A binder at this site on the Roadblock/LAMTOR2 domain-containing protein from Opitutaceae had to grip helices and loops rich in alanine, glycine, serine and proline. Such residues offer little side chain to hold, and covering the exposed backbone costs hydrogen bonds to water.

Target sequence: MQPDGSVAGEVLGAVIEMPSGGGYDTLAAYADGTARYLNFSGKAIFWDQPDEKIKALCKSLIDSTIPASGAARPRTTLSLPKGDAQVTLLTRSGNYVIVNPPQSVVEAGAALMIEMMNGVKQGKNAPAPKKED

Starting nanobody: QVQLQESGGGLVQPGGSLRLSCAASGRTSGAVYMSWFRQAPGKEREFVAVARLSDGRTFYADSVQGRFTVSRDDAKNTVYLQMNSLKPEDTAVYYCAIVVRLSVNNYKHYWGQGTQVTVSA

In silico complex, binder last:
């Protein structure tokens, strides 16, 4: 049987799940430039503030999933990977998973996570402290 | 509409080499990636290799890194997969795909029919 089309329609985000410290780290990046990080110990970063570099890294991560998206399958379970990394593409038509994505996906995720961590150290993920006219 | 024609599959001994070809015809404007996937009997389709068309950068699955090379000939709208040091675990139907960008964050895959590669001891 020939493969059908893979992920179709607008890709809204990507979620990487990686084994870490006996648990899993999760990084979610959305097309609107927001992101979420949750590590195995429960530390979390919520990135909702506009930031040009974060937005670009979110797009870069999402774009990095496309070359292998032909191997993506509908995600029908919430189970975590069994010692392997996986990435889930969030689309208007449903969620699709790639197990053991190319290293370029992992690298793009690491770049985003590093920038989020640096931004937290500089206070950049917080709302603007006050409005100026 | 894009059509893909694969060729070059066959039977080869372990350690041998094959070169797969995938010729694209029809409308290829908007193409951003040309990729290879494979599917062994009873297994899920898996990513093998890709060429990004904007800059020619290539990416590979870990299982084929260092043994397989993607290349292309723009004049012929053809992508190649050079497969060296073949192993029995490389036995699969190999599919070529072209990814076309329809709009921002919206992509479509066009698939070839597949070509069988069999590596037997």
């Amino acid at each position: 049987m020939q493969p059908d089309g893979s992920v179709a329609g607008e890709v809204l985000g990507a979620v990487i799940e990686m084994p870490s410290g006996g648990g899993y780290d999760t990084l979610a990046a959305y097309a609107d430039g927001t992101a979420r990080y949750l590590n195995f110990s429960g530390k979390a970063i919520f990135w909702d503030q506009p930031d040009e570099k974060i937005k670009a890294l979110c797009k870069s991560l999402i774009d990095s999933t496309i070359p292998a998206s032909g191997a993506a399958r509908p995600r029908t379970t919430l189970s975590l990977p069994k010692g392997d990394a996986q990435v889930t593409l969030l689309t208007r038509s449903g969620n699709y998973v790639i197990v053991n994505p190319p290293q370029s996906v992992v690298e793009a995720g690491a770049a985003l996570m590093i920038e989020m961590m640096n931004g937290v150290k500089q206070g950049k993920n917080a709302p603007a402290p006050k409005k100026e006219d | 509409q894009v059509q893909l024609q694969e060729s070059g599959g066959g039977l080869v001994q372990p350690g041998g080499s094959l070169r797969l070809s995938c010729a694209a015809s029809g409308r290829t404007s908007g193409a951003v990636y040309m990729s290879w996937f494979r599917q062994a009997p009873g297994k899920e389709r898996e990513f093998v290799a890709v060429a990004r068309l904007s800059d020619g950068r290539t990416f590979y699955a870990d299982s084929v890194q260092g043994r397989f090379t993607v290349s292309r000939d723009d004049a012929k709208n053809t992508v190649y997969l050079q497969m060296n040091s073949l192993k029995p675990e490389d036995t699969a139907v190999y599919y070529c795909a072209i990814v076309v960008r329809l709009s921002v964050n919206n992509y479509k895959h066009y698939w070839g029919q597949g070509t069988q590669v069999t590596v037997s001891a």

No experiments were involved: all structures and binding effects were computational predictions. Numbering is sequential along each chain, rather than by an antibody scheme. Each mutant was compared with the reference, the best design up to that point.

## Mutant 1: position 104

The CDR3 edit p.Val104Ile left predicted binding about unchanged. Valine had no consistent partner, and the longer isoleucine only grazed target Glu10. The starting nanobody remained the reference.

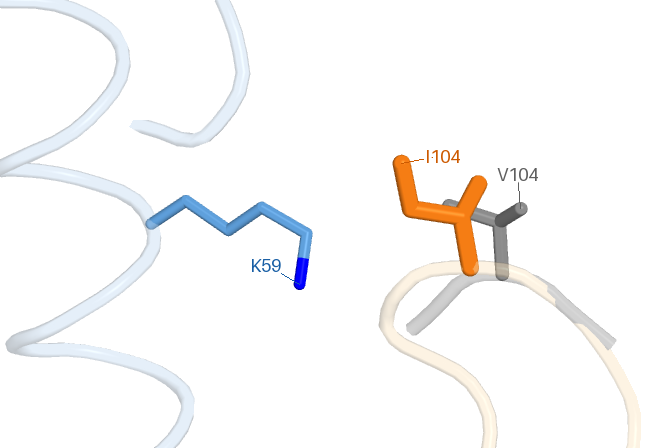
The p.Val104Ile edit near target Lys59, with the old side chain gray, the new one orange and the target blue. The close-ups each come from a single predicted structure, whose polar contacts are dashed; the discussion ignores those that don't recur across predictions.

## Mutant 2: positions 107 and 109

Together, p.Tyr107Pro and p.His109Pro in CDR3 were predicted to diminish binding sharply. Tyr107 had rested against target Ile66, while His109 had contacted target Ser6, Ser69 and Gly70, hydrogen-bonding to the glycine's backbone. The mutant could not be placed reliably. Proline lacks an amide hydrogen and restricts the backbone, so the pair may have distorted the loop besides removing contacts.

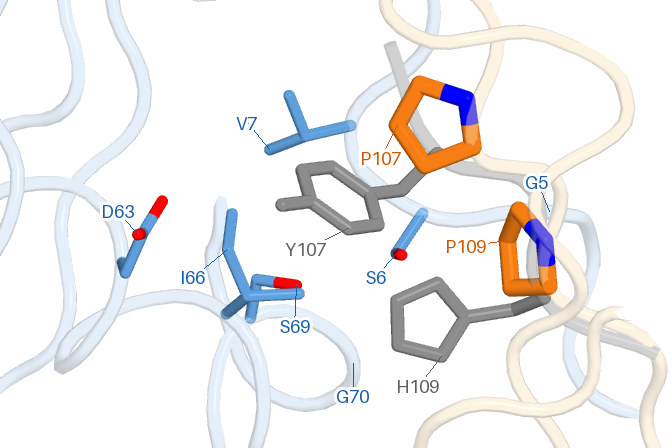
The p.Tyr107Pro and p.His109Pro edits overlaid on the reference pose, near target Ser6, Ile66, Ser69 and Gly70.

## Mutant 3: position 33

In CDR1, p.Tyr33Asp was far inferior by the score. The tyrosine had covered target Ile66 and Pro67; with aspartate, no dependable binding mode emerged. A short carboxylate, costly to strip of water, probably suited this nonpolar patch poorly.

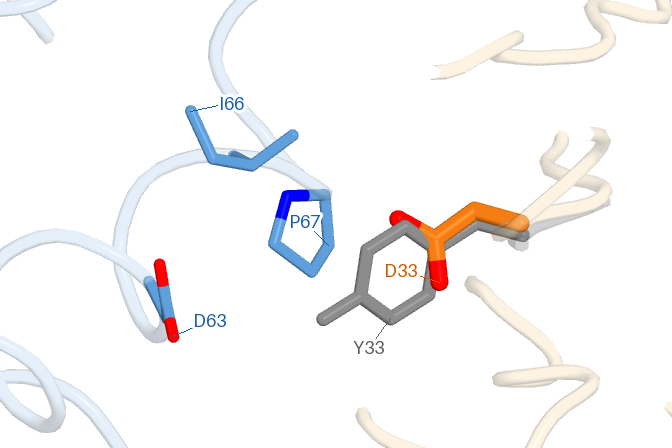
The p.Tyr33Asp edit beside target Asp63, Ile66 and Pro67.

## Mutant 4: positions 59 and 99

Combining p.Phe59Tyr in CDR2 with p.Val99Lys in CDR3 greatly diminished predicted binding. Phe59 had leaned on target Ser104, and Val99 had just reached target Ile66. The mutant's placement was uncertain. Burying lysine's charge was a plausible cause, but the added hydroxyl was never tested separately.

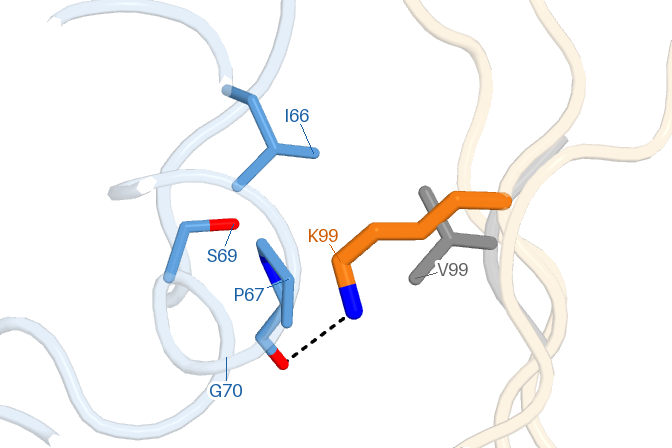
The p.Val99Lys edit near target Ile66, Pro67, Ser69 and Gly70.

## Mutant 5: positions 33 and 107

The mutant carrying p.Tyr33Asn and p.Tyr107His was markedly inferior by the score. Both tyrosines had touched target Ile66, and their replacements yielded no convincing complex. Smaller, more polar side chains presumably shielded that isoleucine less well.

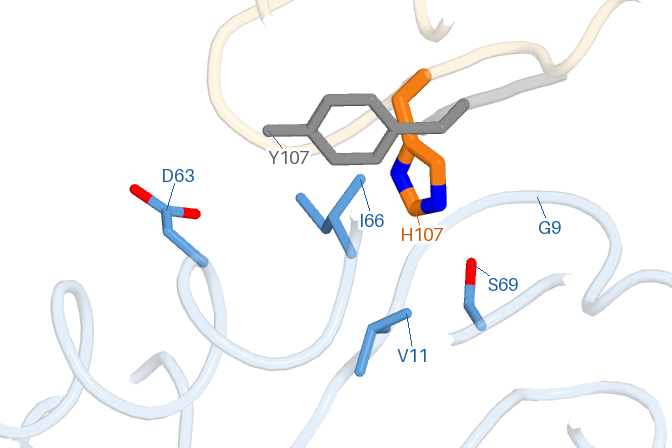
The p.Tyr107His edit among target Val11, Asp63, Ile66 and Ser69.

## Mutant 6: positions 33 and 106

Pairing p.Tyr33Phe with the CDR3 edit p.Asn106Ser was predicted to diminish binding. Phenylalanine kept the contacts with target Ile66 and Pro67. Asn106 had lain against target Gly9, whereas serine only brushed Gly9 and Glu10, and binder His109 lost target Ser6. Either the missing tyrosine hydroxyl or looser CDR3 contact could have been responsible.

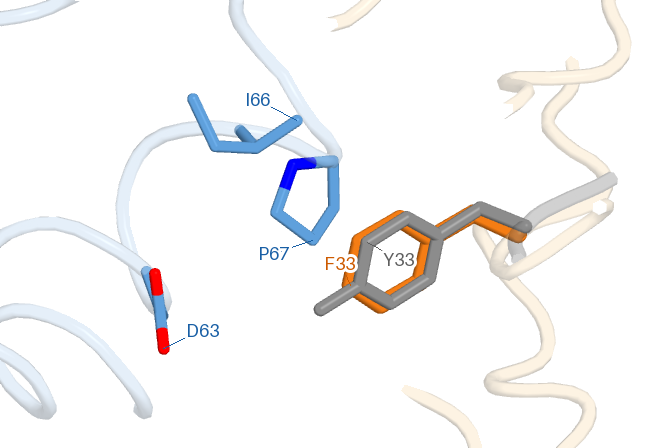
The p.Tyr33Phe edit beside target Asp63, Ile66 and Pro67.

## Mutant 7: position 107

The single edit p.Tyr107Leu was far inferior by the score. Leucine met target Ile66 as tyrosine had, so the contacts did not explain the drop. Hydrophobicity alone was apparently insufficient here.

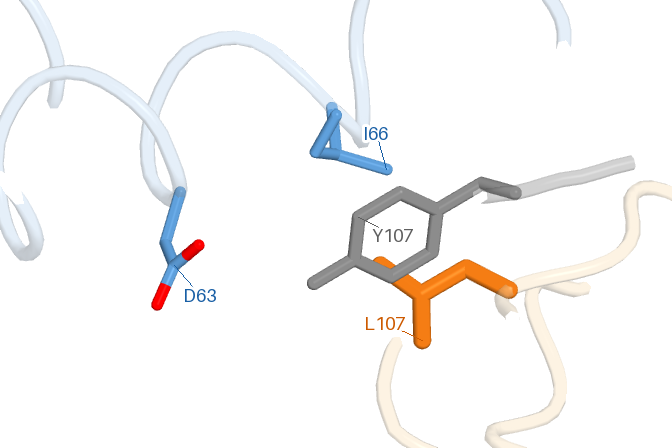
The p.Tyr107Leu edit near target Asp63 and Ile66.

## Mutant 8: positions 33 and 107

With p.Tyr33Ile and p.Tyr107Trp, predicted binding fell steeply. Both tyrosines around target Ile66 were replaced, and the nanobody had no trustworthy placement. This mutant alone could not distinguish the effect of the branched isoleucine from that of the bulkier indole.

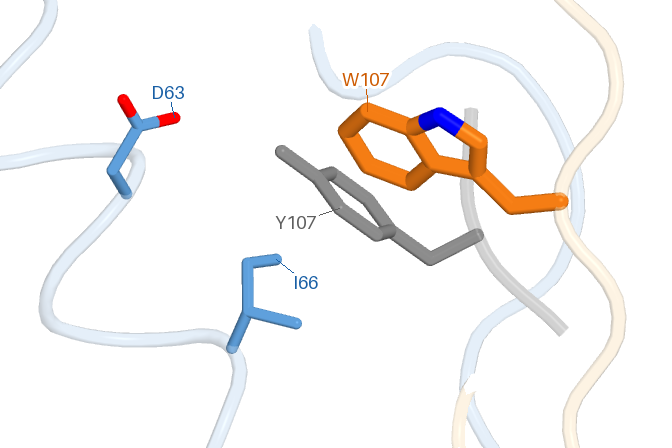
The p.Tyr107Trp edit overlaid on the reference pose, near target Asp63 and Ile66.

## Mutant 9: position 107

On its own, p.Tyr107Trp was predicted to boost binding greatly, and this mutant became the reference. The indole kept target Ile66, reached Val11, Ile62 and Ser69, and hydrogen-bonded to that serine. Binder Arg101 gained a salt bridge to target Asp63 and binder Asn105 settled against target Val11, although binder Ser35 lost its hydrogen bond to the target's Pro67 backbone.

The larger ring probably filled this nonpolar surface better. The result also implicated Ile33 in the preceding loss, since nothing else distinguished the two mutants.

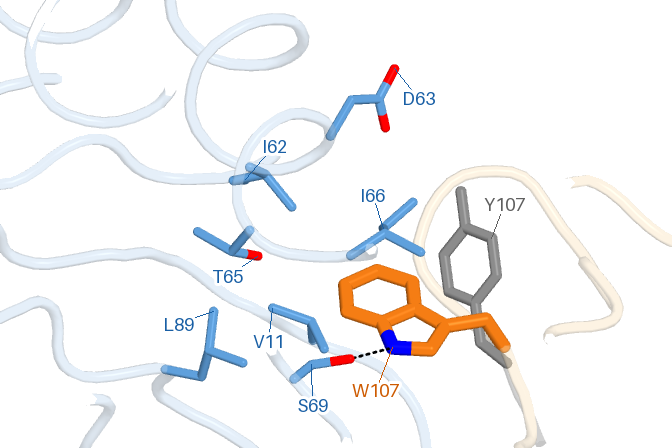
The p.Tyr107Trp edit among target Val11, Ile62, Ile66 and Ser69.

## Mutant 10: position 59

Against the new reference, p.Phe59Ala was far inferior by the score. It removed the ring that had met target Ser104 and left the binding mode unresolved. That ring may have supported this edge of the interface or its CDR2 neighbours.

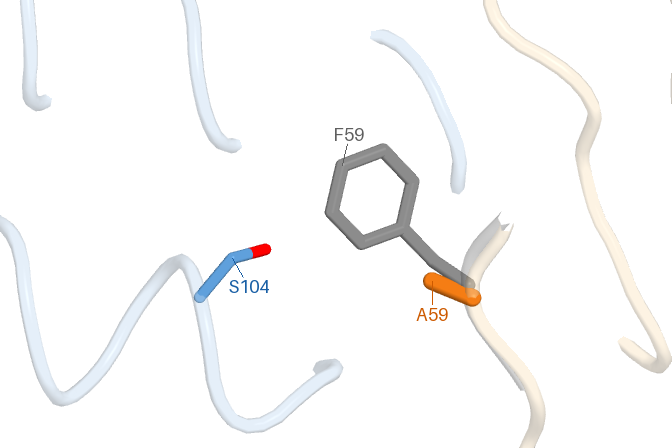
The p.Phe59Ala edit overlaid on the reference pose, beside target Ser104.

## Mutant 11: position 104

Repeated in the Trp107 background, p.Val104Ile was predicted to diminish binding. Valine had skimmed target Lys59 and Asp63; isoleucine pressed against Lys59, but binder Phe59 lost target Ser104. Since the edit had earlier been neutral, room for the extra methyl group perhaps depended on how CDR3 was seated.

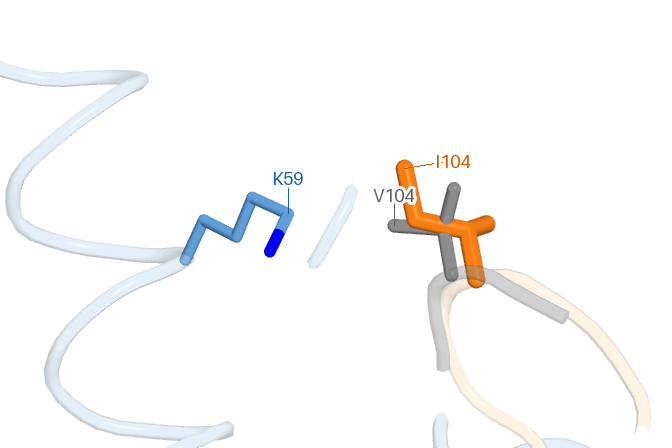
The p.Val104Ile edit beside target Lys59.

## Mutant 12: position 101

In CDR3, p.Arg101Tyr strongly diminished predicted binding. Arginine had formed a salt bridge with target Asp63, despite the nearby positive charge of target Lys59. Tyrosine found no lasting contact, suggesting that the ion pair had outweighed the repulsion.

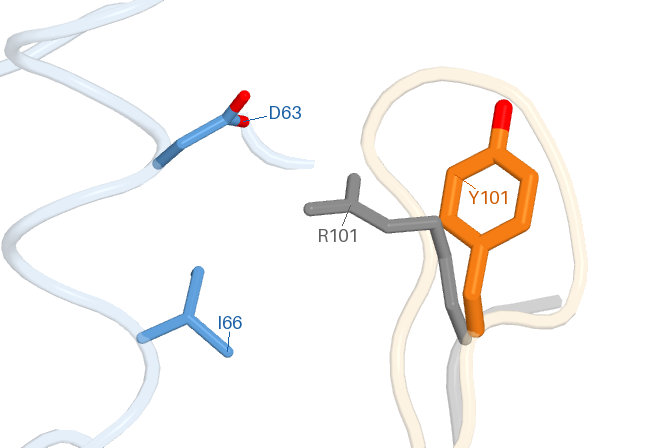
The p.Arg101Tyr edit near target Asp63 and Ile66.

## Mutant 13: positions 99 and 105

The CDR3 pair p.Val99Gln and p.Asn105Tyr was superior by the score, and both edits joined Trp107 in the reference. Glutamine preserved valine's contact with target Ile66. Tyr105 kept the main-chain hydrogen bond to target Val11, exchanged packing there for Ala31, Lys59 and Ile62, and hydrogen-bonded to the Ala31 backbone.

Binder Tyr33 and Ser35 gained hydrogen bonds to the target backbone at Asp63 and Pro67, respectively. Binder Trp107 gave up target Val11, Ile62 and the Ser69 bond, but paired its backbone with target Gly9. Tyrosine's reach was an attractive explanation, though neither edit was isolated.

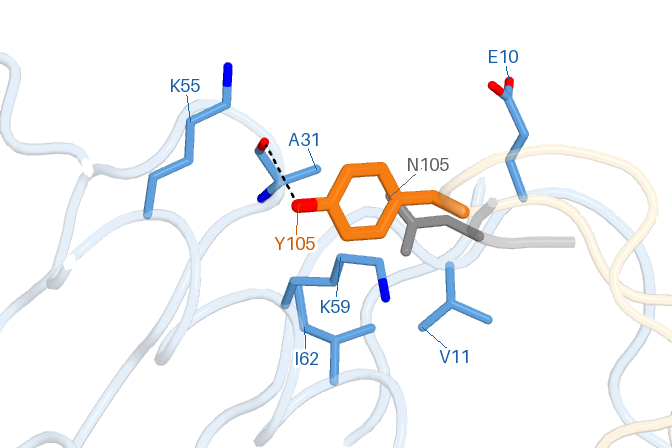
The p.Asn105Tyr edit among target Val11, Ala31, Lys59 and Ile62.

## Mutant 14: position 101

The p.Arg101Gln mutant was inferior by the score. Neutral glutamine lost the salt bridge to target Asp63 and made no persistent contact instead. As with tyrosine, the missing charge seemed the likely cost.

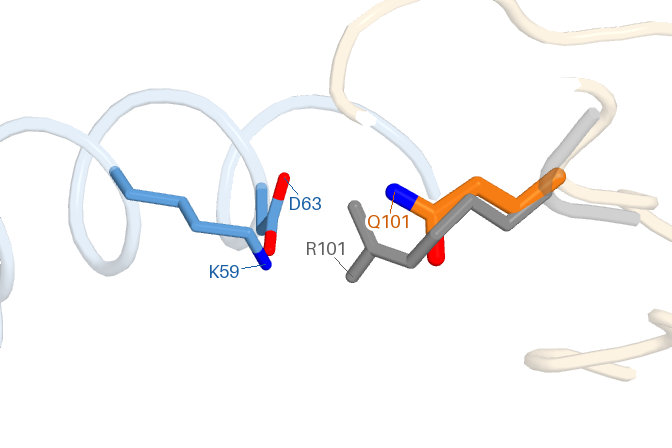
The p.Arg101Gln edit near target Lys59 and Asp63.

## Mutant 15: positions 105 and 107

Introducing p.Tyr105Met and p.Trp107Val was predicted to diminish binding severely. The two rings had covered target Ala31, Lys59, Ile62 and Ile66, and without them the complex was poorly defined. They may also have held CDR3 in position for its backbone bonds to target Gly9 and Val11.

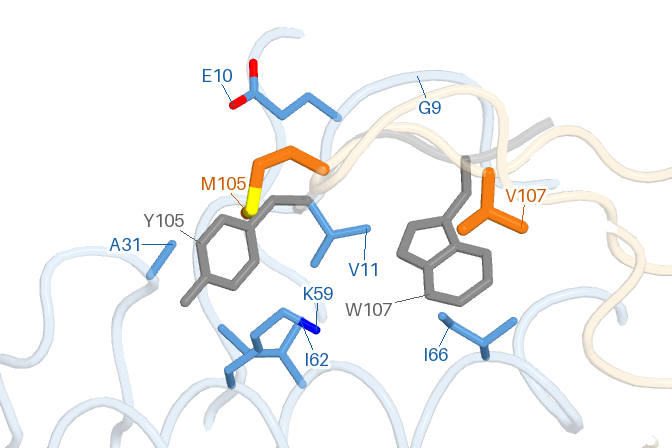
The p.Tyr105Met and p.Trp107Val edits overlaid on the reference pose, near target Gly9, Val11, Ala31, Ile62 and Ile66.

## Mutant 16: position 50

In CDR2, p.Val50Tyr was predicted to boost binding and was retained. Valine had touched only target Pro67. Tyrosine kept that contact, extended to target Pro102 and Ser104, and hydrogen-bonded to the serine, while binder Phe47 relinquished Pro67. An aromatic face suits proline rings, and bridging two target segments probably helped.

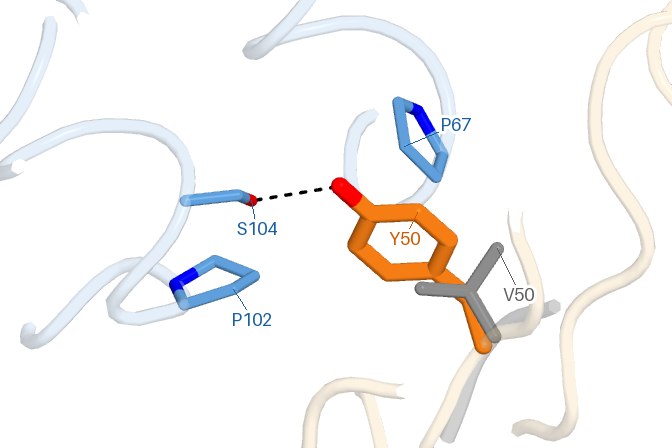
The p.Val50Tyr edit beside target Pro67, Pro102 and Ser104.

## The resulting design

The best design carried p.Val50Tyr, p.Val99Gln, p.Asn105Tyr and p.Tyr107Trp. It was far superior to the start by the score, and its interface was predicted with confidence.

Final sequence: QVQLQESGGGLVQPGGSLRLSCAASGRTSGAVYMSWFRQAPGKEREFVAYARLSDGRTFYADSVQGRFTVSRDDAKNTVYLQMNSLKPEDTAVYYCAIQVRLSVYNWKHYWGQGTQVTVSA

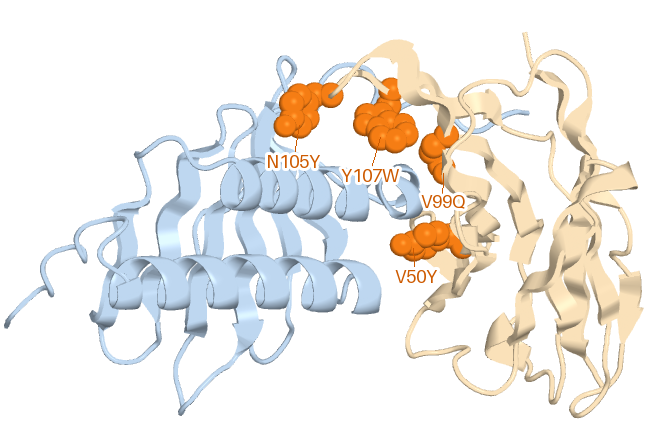
The final complex, with the target pale blue, the binder pale orange and side chains that differ from the start as orange spheres.

## What the predictions favored

The predictions favored aromatic cover around target Ile66 and Pro67, supplied by tryptophan at binder position 107 and tyrosines at 33 and 50. They also favored keeping binder Phe59 near target Ser104 and a positive arginine at 101 opposite target Asp63. Binder Gln99 and Tyr105 were preferred as a pair, with the CDR3 backbone bonded to target Gly9 and Val11. Framework residues Phe37, Glu44, Arg45, Phe47 and Trp111 extended the modelled interface but were never varied.

The changes to avoid were aspartate or isoleucine at binder position 33, leucine at 107, alanine at 59, neutral replacements at 101 and, once Trp107 was present, isoleucine at 104. Prolines at 107 and 109 and lysine at 99 were also suspect, though they appeared only in double mutants.